Student: The target is a DUF5659 domain-containing protein from Bacillota, possibly just one domain of it: MQPFYIKSQRLAGFLMMRGFVLHSMKMDINSRRNIFLFTKSDELLEAIETYKQIKQTKEDATNGKSREIRTQN

The starting binder is an antibody Fv: VH: EVQLVESGGGLVQPGGSLRLSCAASGFTFSKASMHWVRQAPGKGLEWVGLIITNNGNTIYDPKFQDRATISADNSKNTAYLQMNSLRAEDTAVYYCARVYLITLSYWGQGTLVTVSS VL: DIQMTQSPSSLSASVGDRVTITCRASRDIYNDLNWYQQKPGKAPKVLIYYASHLQEGVPSRFSGSGSGTDYTLTISSLQPEDFATYYCLQDNKSPWTFGQGTKVEIK

Folding the sequences together gives this model.
Amino acid sequence: MQPFYIKSQRLAGFLMMRGFVLHSMKMDINSRRNIFLFTKSDELLEAIETYKQIKQTKEDATNGKSREIRTQN
Amino acid sequence: EVQLVESGGGLVQPGGSLRLSCAASGFTFSKASMHWVRQAPGKGLEWVGLIITNNGNTIYDPKFQDRATISADNSKNTAYLQMNSLRAEDTAVYYCARVYLITLSYWGQGTLVTVSS
Amino acid sequence: DIQMTQSPSSLSASVGDRVTITCRASRDIYNDLNWYQQKPGKAPKVLIYYASHLQEGVPSRFSGSGSGTDYTLTISSLQPEDFATYYCLQDNKSPWTFGQGTKVEIK
Repeated sequence: MQPFYIKSQRLAGFLMMRGFVLHSMKMDINSRRNIFLFTKSDELLEAIETYKQIKQTKEDATNGKSREIRTQN
Repeated sequence: EVQLVESGGGLVQPGGSLRLSCAASGFTFSKASMHWVRQAPGKGLEWVGLIITNNGNTIYDPKFQDRATISADNSKNTAYLQMNSLRAEDTAVYYCARVYLITLSYWGQGTLVTVSS
Repeated sequence: DIQMTQSPSSLSASVGDRVTITCRASRDIYNDLNWYQQKPGKAPKVLIYYASHLQEGVPSRFSGSGSGTDYTLTISSLQPEDFATYYCLQDNKSPWTFGQGTKVEIK
């Protein structure tokens, strides 16, 4: 098993909703943020890419017109 | 065998325009995040912008937004960068790059644009 | 825009040296930090993505660390092929921004 450590709670939530298994969650005392452990896979990384594209579409809508994000409310 | 090949560089006068092409192969182009990055001679890397090819959404660095247009033709597996009102400081190697597994994993060889009187 | 401050701008080192390069973001980028190596006349090559994950095919002497605003690339034992310019890139928020680069030269 290759570990992949996620430090964004929103991203970890997105991954769990997509069916990826959260193996552990620990609070990093120094940053006071949770660290989320997943198994590294190409499918996991593709899902992270999808998450970033969705976020980026929201950024595009803020800076200009985006047809897709407004119809998915 | 992912390949990205830029073309359309060359010598342009100040105030001129040009259109760069990025011909892609070896992956599903219509589901890609394609980026343009430039590098002035002896200088660092500078992000110009991106296109999400499946929906045509574009994002630009604000310093280029009024004179740059990124587009894609999914039938030709090609991304484009149109630059207008070119200045001497736009002289650079222009790269196209593709996101694969969350980072810019594939880059073209670059095409040189020289803006000179 | 998120500013990336990379240091040092250049360094001279010998084969076998431990090399450390840092990037500081102007705000938290949640480990959306990548490291690239570039040799003269070539396109950049990814070394590290998501702050600490080694790209396939990259030697294990390269490592990335950090969180929040402060990130580090370490080369544990510099090899002759590692003399290059290194860039960090944040991809947390558009526009994506590179650090200004660190040139690693032979001492």

How does it sit?

Tutor: The structures and changes in binding discussed here all come from computation, not measurement. H: and L: mark the binder's heavy and light chains, each numbered sequentially; residues without a prefix belong to the target.

The Fv lies along a helical stretch of the target. CDR-H3 rests against Leu45, Ile48 and Glu49, while CDR-H2 and CDR-L3 meet residues from Gln53 to Asp60. L:Asp32 and L:Asp91 form salt bridges with Lys52. CDR-L2 covers strand residues Phe4 and Ile6, and CDR-L1 reaches Lys7 and Arg33.

Student: What does L:Asp32Ile do in CDR-L1?

Tutor: Predicted binding is much weaker. The aspartate pairs with Lys52, and with isoleucine there is no reliable placement of the Fv. A branched hydrocarbon cannot balance the lysine's positive charge, which probably contributes to the loss.

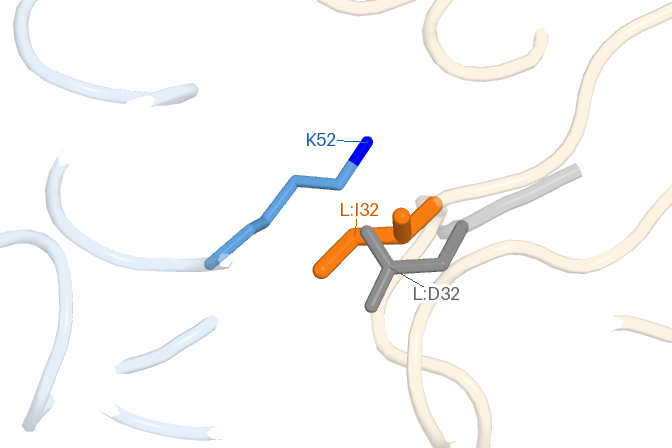
L:Asp32Ile beside Lys52, with the old side chain in gray, the new one in orange and the target in blue. The close-ups each come from a single predicted structure, whose polar contacts are dashed; the text counts only contacts that most of the models share.

Student: And L:Tyr49Asp, in the framework?

Tutor: That variant is predicted to bind far worse. The tyrosine hydrogen-bonds to Lys40 and leans on Leu45, whereas the aspartate variant has no dependable pose. Aspartate might seem a natural partner for lysine, but it is much shorter and offers the leucine little nonpolar surface.

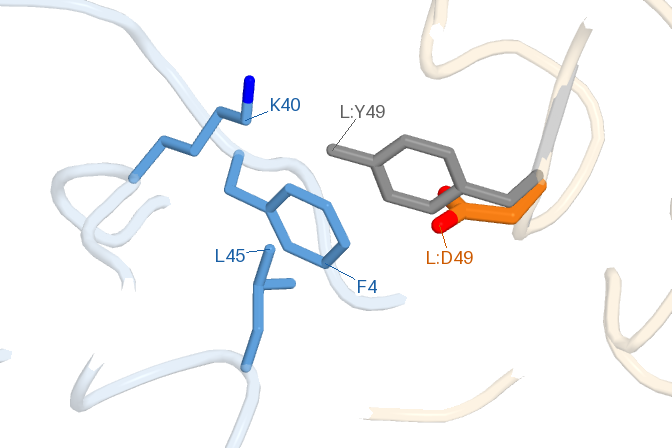
L:Tyr49Asp, laid onto the earlier design's pose, with Phe4, Lys40 and Leu45.

Student: What about H:Val99Gly in CDR-H3?

Tutor: It is predicted to be tolerated, with binding about the same. Valine lies against Glu49, and glycine only grazes it, so that contact seems to contribute little. The baseline keeps valine.

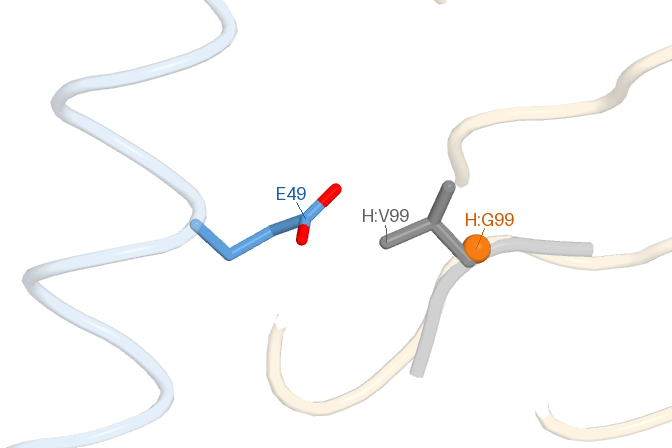
H:Val99Gly next to Glu49.

Student: How does L:Tyr50Ile fare in CDR-L2?

Tutor: Predicted affinity is far lower. The tyrosine ring covers Phe4 and Ile6, and the isoleucine variant cannot be placed with confidence. Hydrophobicity alone appears insufficient; this patch may need the ring's breadth or its hydroxyl.

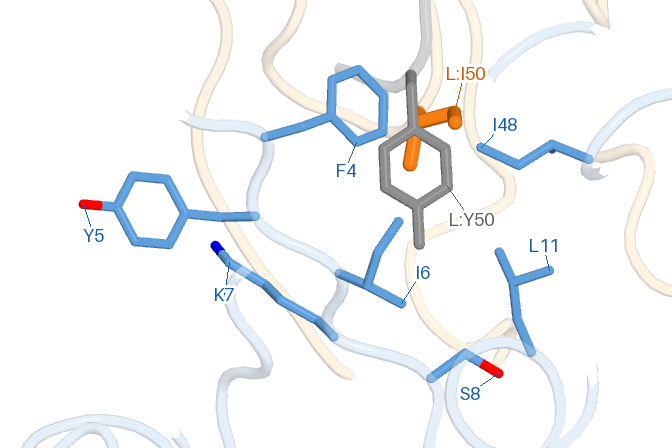
L:Tyr50Ile among target residues including Phe4, Ile6 and Ile48.

Student: What happens with L:Ser94Thr in CDR-L3?

Tutor: It is predicted to bind more tightly and becomes the baseline. Serine makes backbone and side-chain hydrogen bonds with Glu59, while threonine, which keeps a hydroxyl and adds a methyl, only brushes Gln56 and Glu59. The contacts do not explain the gain.

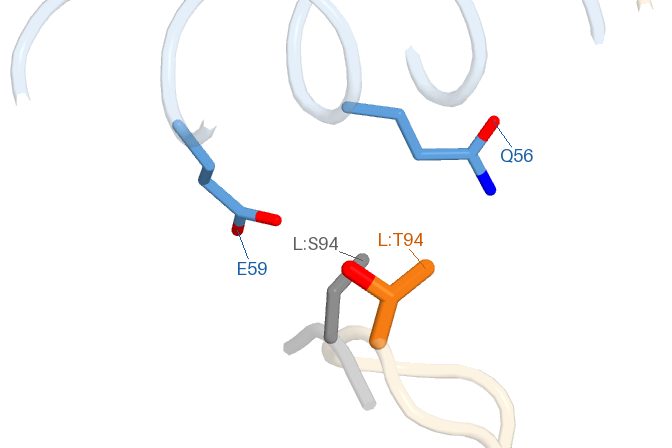
L:Ser94Thr near Gln56 and Glu59.

Student: Suppose H:Leu101Arg in CDR-H3 comes together with L:Asn92Asp in CDR-L3?

Tutor: Predicted binding is stronger, and both enter the baseline. H:Leu101 rests against Asp42 and Leu45. Arginine keeps the Leu45 contact, forms a salt bridge with Asp42 and gains a backbone hydrogen bond to Glu49. L:Asp92 retains the asparagine's backbone hydrogen bond to Lys55 and adds a salt bridge with it.

Each new charge meets an opposite one, which plausibly helps. The pose also shifts, however, and neither substitution can be credited alone.

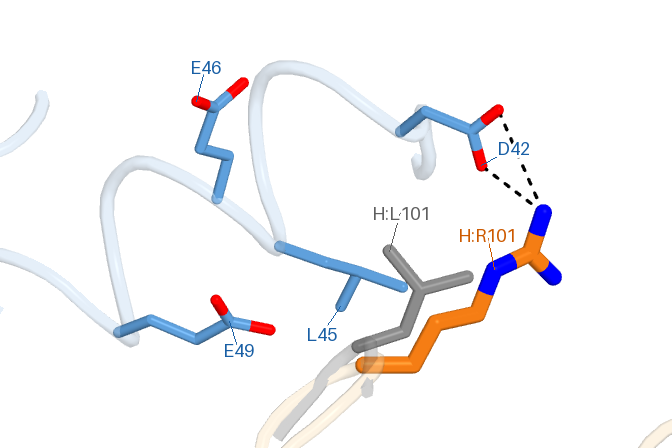
H:Leu101Arg with Asp42, Leu45, Glu46 and Glu49.

Student: What about L:Asp28Glu in CDR-L1 with L:Pro95Lys in CDR-L3?

Tutor: The pair is predicted to be very damaging. Glutamate preserves the salt bridge to Arg33 but loses the aspartate's close packing there. Neither residue at L:95 has a steady target contact. Elsewhere, H:Asn57 loses its hydrogen bond to Thr57, and L:Asp91 its backbone hydrogen bond to Lys52. Removing proline may loosen the loop, though the two effects cannot be separated.

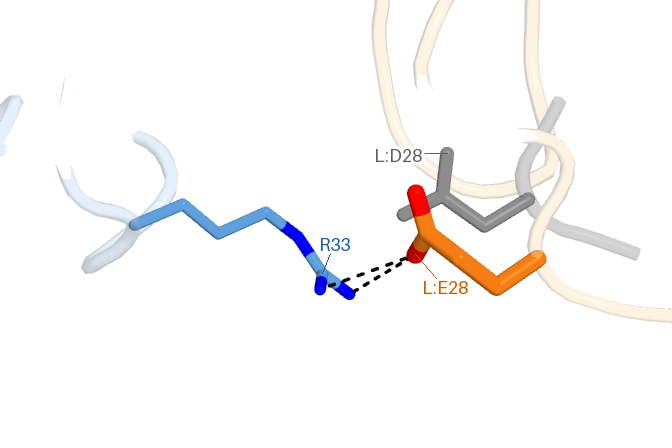
L:Asp28Glu beside Arg33.

Student: And L:Tyr30Arg in CDR-L1, paired with L:Tyr49Met?

Tutor: This variant is predicted to bind much more weakly, and its pose is uncertain. In the baseline, L:Tyr30 lightly touches Lys7, Ser8 and Arg33, so arginine would bring positive charge to an already positive area. Methionine cannot reproduce the hydrogen bond from L:Tyr49 to Lys40, even if it could cover Leu45. Either or both could be responsible.

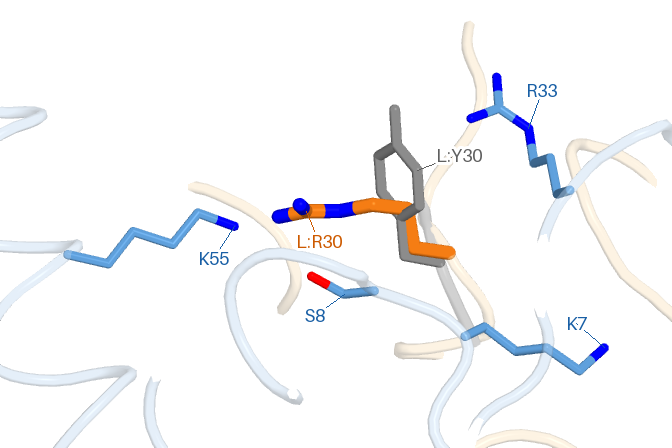
L:Tyr30Arg, laid onto the earlier design's pose, with Lys7, Ser8, Arg33 and Lys55.

Student: What does L:Asp32Phe give?

Tutor: Lower predicted affinity. The ring settles against Ile48, Tyr51 and Lys52, but this position's salt bridge is gone. H:Ile102 gains a backbone hydrogen bond to Lys52, while L:Asp91 trades its own for packing. Hydrogen bonds from H:Asn57 to Thr57 and from L:Tyr50 to the Lys7 backbone also disappear. The added packing apparently cannot make up for these losses.

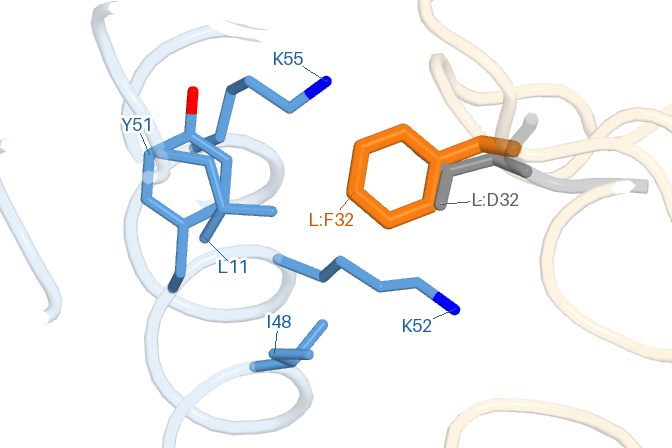
L:Asp32Phe among target residues including Ile48, Tyr51 and Lys52.

Student: How about H:Ile52Leu in CDR-H2 with L:Asp32Gly?

Tutor: Together they are predicted to bind worse. Leucine meets Gln53 just as isoleucine does, but glycine has no lasting contact in place of the Lys52 salt bridge. The H:Asn57 bond to Thr57, the H:Ile59 contact with Asp60 and the L:Asp91 backbone bond to Lys52 go too. The leucine's effect is not isolated, but predicted binding falls with isoleucine, phenylalanine and glycine at L:32, pointing to the missing carboxylate.

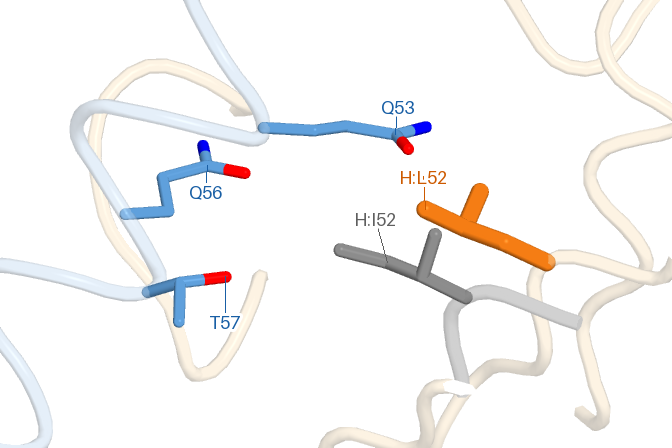
H:Ile52Leu with Gln53, Gln56 and Thr57.

Student: What comes of L:Tyr50Leu with L:Asp92Val?

Tutor: Predicted binding is far weaker. Leucine touches Phe4 and Ile48, giving up the tyrosine's Ile6 contact and hydrogen bond to the Lys7 backbone. Valine loses the backbone hydrogen bond and salt bridge to Lys55, and merely skims Lys55, Gln56 and Glu59.

The Fv shifts: L:Tyr49, L:His53 and L:Thr94 find new contacts, while the heavy chain loses some with Glu49, Gln56 and Thr57. Blame cannot be divided, though the result agrees with L:Tyr50Ile in suggesting that an aliphatic side chain replaces this tyrosine poorly.

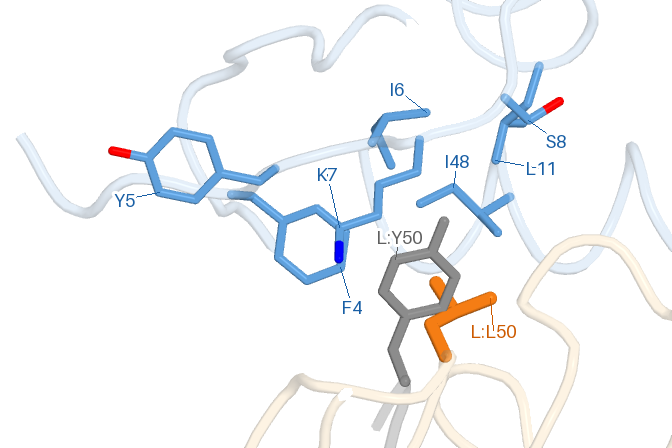
L:Tyr50Leu among target residues including Phe4, Ile6, Lys7 and Ile48.

Student: And L:Asn31Asp in CDR-L1?

Tutor: It is predicted to be advantageous and joins the baseline. Asparagine already lies against Lys7; aspartate, nearly the same shape, keeps that contact and adds a salt bridge. The pose shifts, with L:His53 now touching and hydrogen-bonding to Lys40, and L:Tyr50 losing its bond to the Lys7 backbone. The new charge pair is a likely reason for the gain, although the rearrangement may contribute.

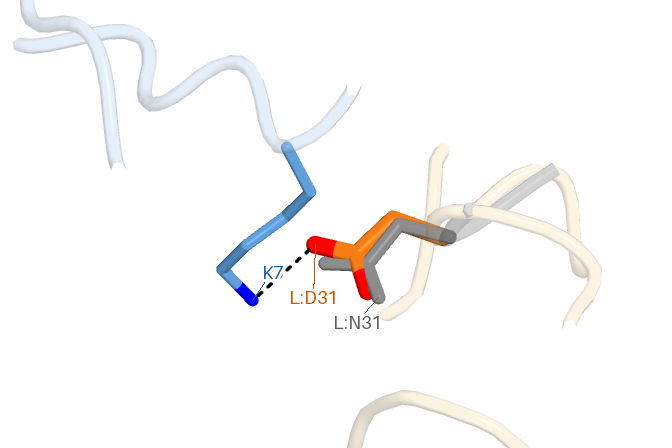
L:Asn31Asp beside Lys7.

Student: What does H:Ser105Ala do in CDR-H3?

Tutor: Predicted affinity is essentially unchanged, so serine stays. Neither residue has a steady contact with the target. H:Arg101 and H:Ile102 lose backbone hydrogen bonds to Glu49, apparently at little cost.

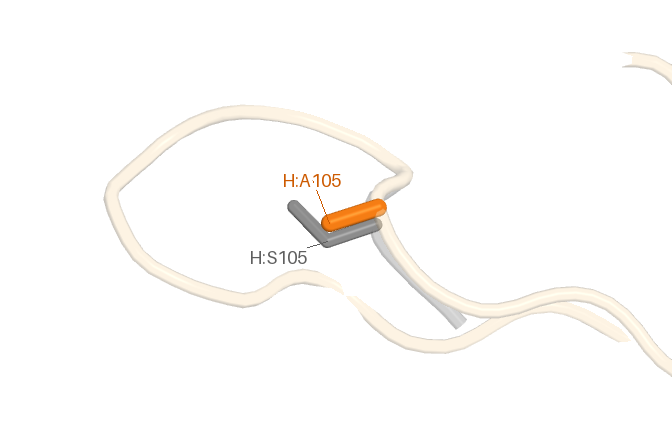
H:Ser105Ala, with no target residue close enough to be drawn.

Student: How does L:Asp31Met with L:Tyr49Lys turn out?

Tutor: It is predicted to bind far worse, with no trustworthy pose. Methionine cannot keep the salt bridge to Lys7, and lysine puts a positive charge where tyrosine hydrogen-bonds to Lys40. Both are plausible costs. Replacing L:Tyr49 with aspartate, methionine or lysine accompanies a large predicted loss, though only aspartate appears alone.

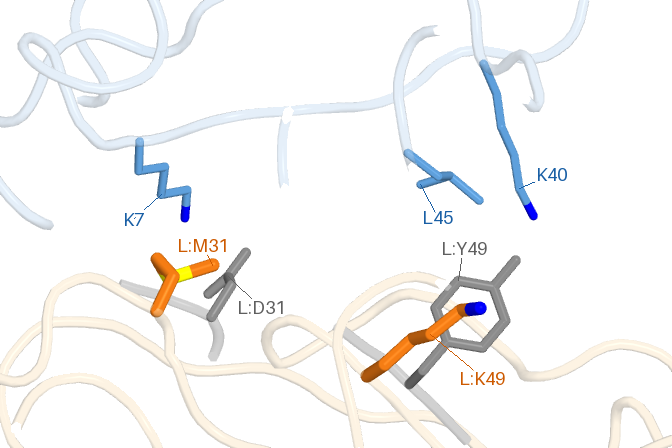
L:Asp31Met and L:Tyr49Lys with Lys7, Lys40 and Leu45.

Student: What about H:Asn57Val in CDR-H2 with L:Asp28Trp?

Tutor: The variant is predicted to bind better, and both are carried forward. Valine exchanges the hydrogen bond to Thr57 for packing against Thr57 and Asp60, while H:Asn55 takes over hydrogen bonding to that threonine. Tryptophan gives up the Arg33 salt bridge and lies against Ser31 and Arg33; a broad aromatic ring can suit arginine's flat, charged end.

Meanwhile, H:Ile59 loses contact with Asp60, L:Tyr30 with Arg33, and L:Asp92 loses its salt bridge to Lys55. The new packing may outweigh this, but the gain belongs to the pair.

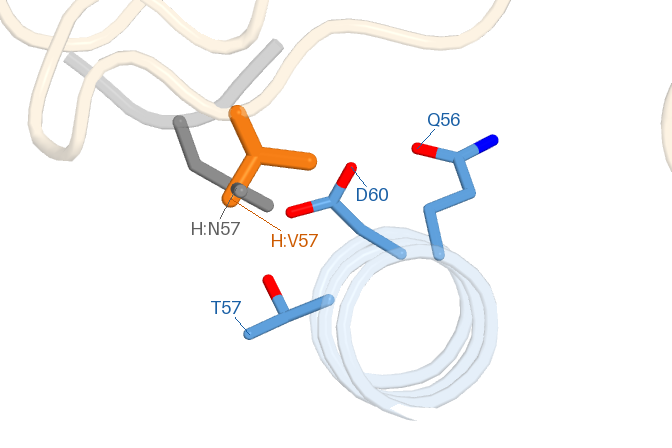
H:Asn57Val with Gln56, Thr57 and Asp60.

Student: And H:Tyr100Phe in CDR-H3?

Tutor: Predicted binding hardly changes, and the baseline keeps tyrosine. Both rings make only glancing contact with Glu49, so the hydroxyl seems to matter little.

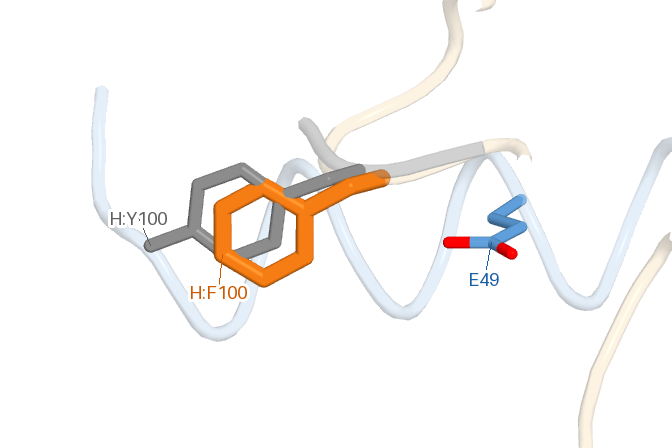
H:Tyr100Phe near Glu49.

Student: Which design is best overall?

Tutor: The one carrying H:Asn57Val, H:Leu101Arg, L:Asp28Trp, L:Asn31Asp, L:Asn92Asp and L:Ser94Thr. It is predicted to bind far more tightly than the start, with a confidently modelled interface in which L:Thr94 hydrogen-bonds to Glu59.

Its sequence is: VH: EVQLVESGGGLVQPGGSLRLSCAASGFTFSKASMHWVRQAPGKGLEWVGLIITNNGVTIYDPKFQDRATISADNSKNTAYLQMNSLRAEDTAVYYCARVYRITLSYWGQGTLVTVSS VL: DIQMTQSPSSLSASVGDRVTITCRASRWIYDDLNWYQQKPGKAPKVLIYYASHLQEGVPSRFSGSGSGTDYTLTISSLQPEDFATYYCLQDDKTPWTFGQGTKVEIK

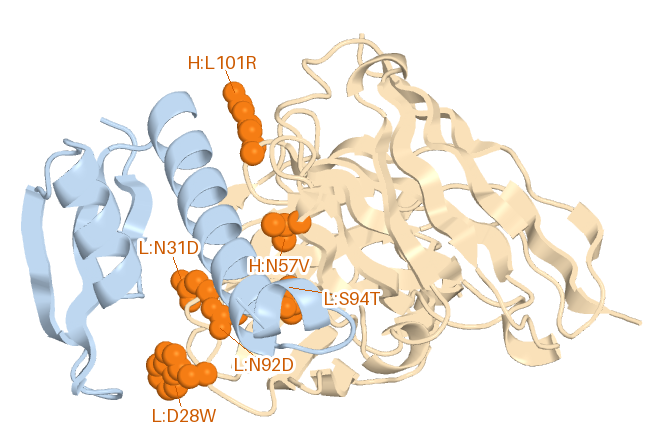
The whole final complex, with the target pale blue, the binder pale orange and side chains that differ from the start as orange spheres.

Student: So what does this target want from a binder?

Tutor: The predictions favor carboxylates facing its lysines, most clearly L:Asp32 at Lys52, alongside L:Asp91, and L:Asp31 at Lys7. They favor tyrosine at L:49, bridging Lys40 and Leu45, and at L:50, covering Phe4 and Ile6. Threonine is preferred to serine at L:94. H:Ile102 supplies nonpolar contact with Leu45 and Ile48, though no variant tests it.

H:Arg101 facing Asp42 with L:Asp92 by Lys55, and H:Val57 against Thr57 with L:Trp28 against Arg33, are supported only as pairs. H:99, H:100 and H:105 tolerate the substitutions tried without predicted gain.

The predictions argue against removing the charge at L:32 or replacing the tyrosines at L:49 and L:50. More tentatively, they discourage placing positive side chains near Lys7, Arg33 or Lys40, and giving up L:Pro95.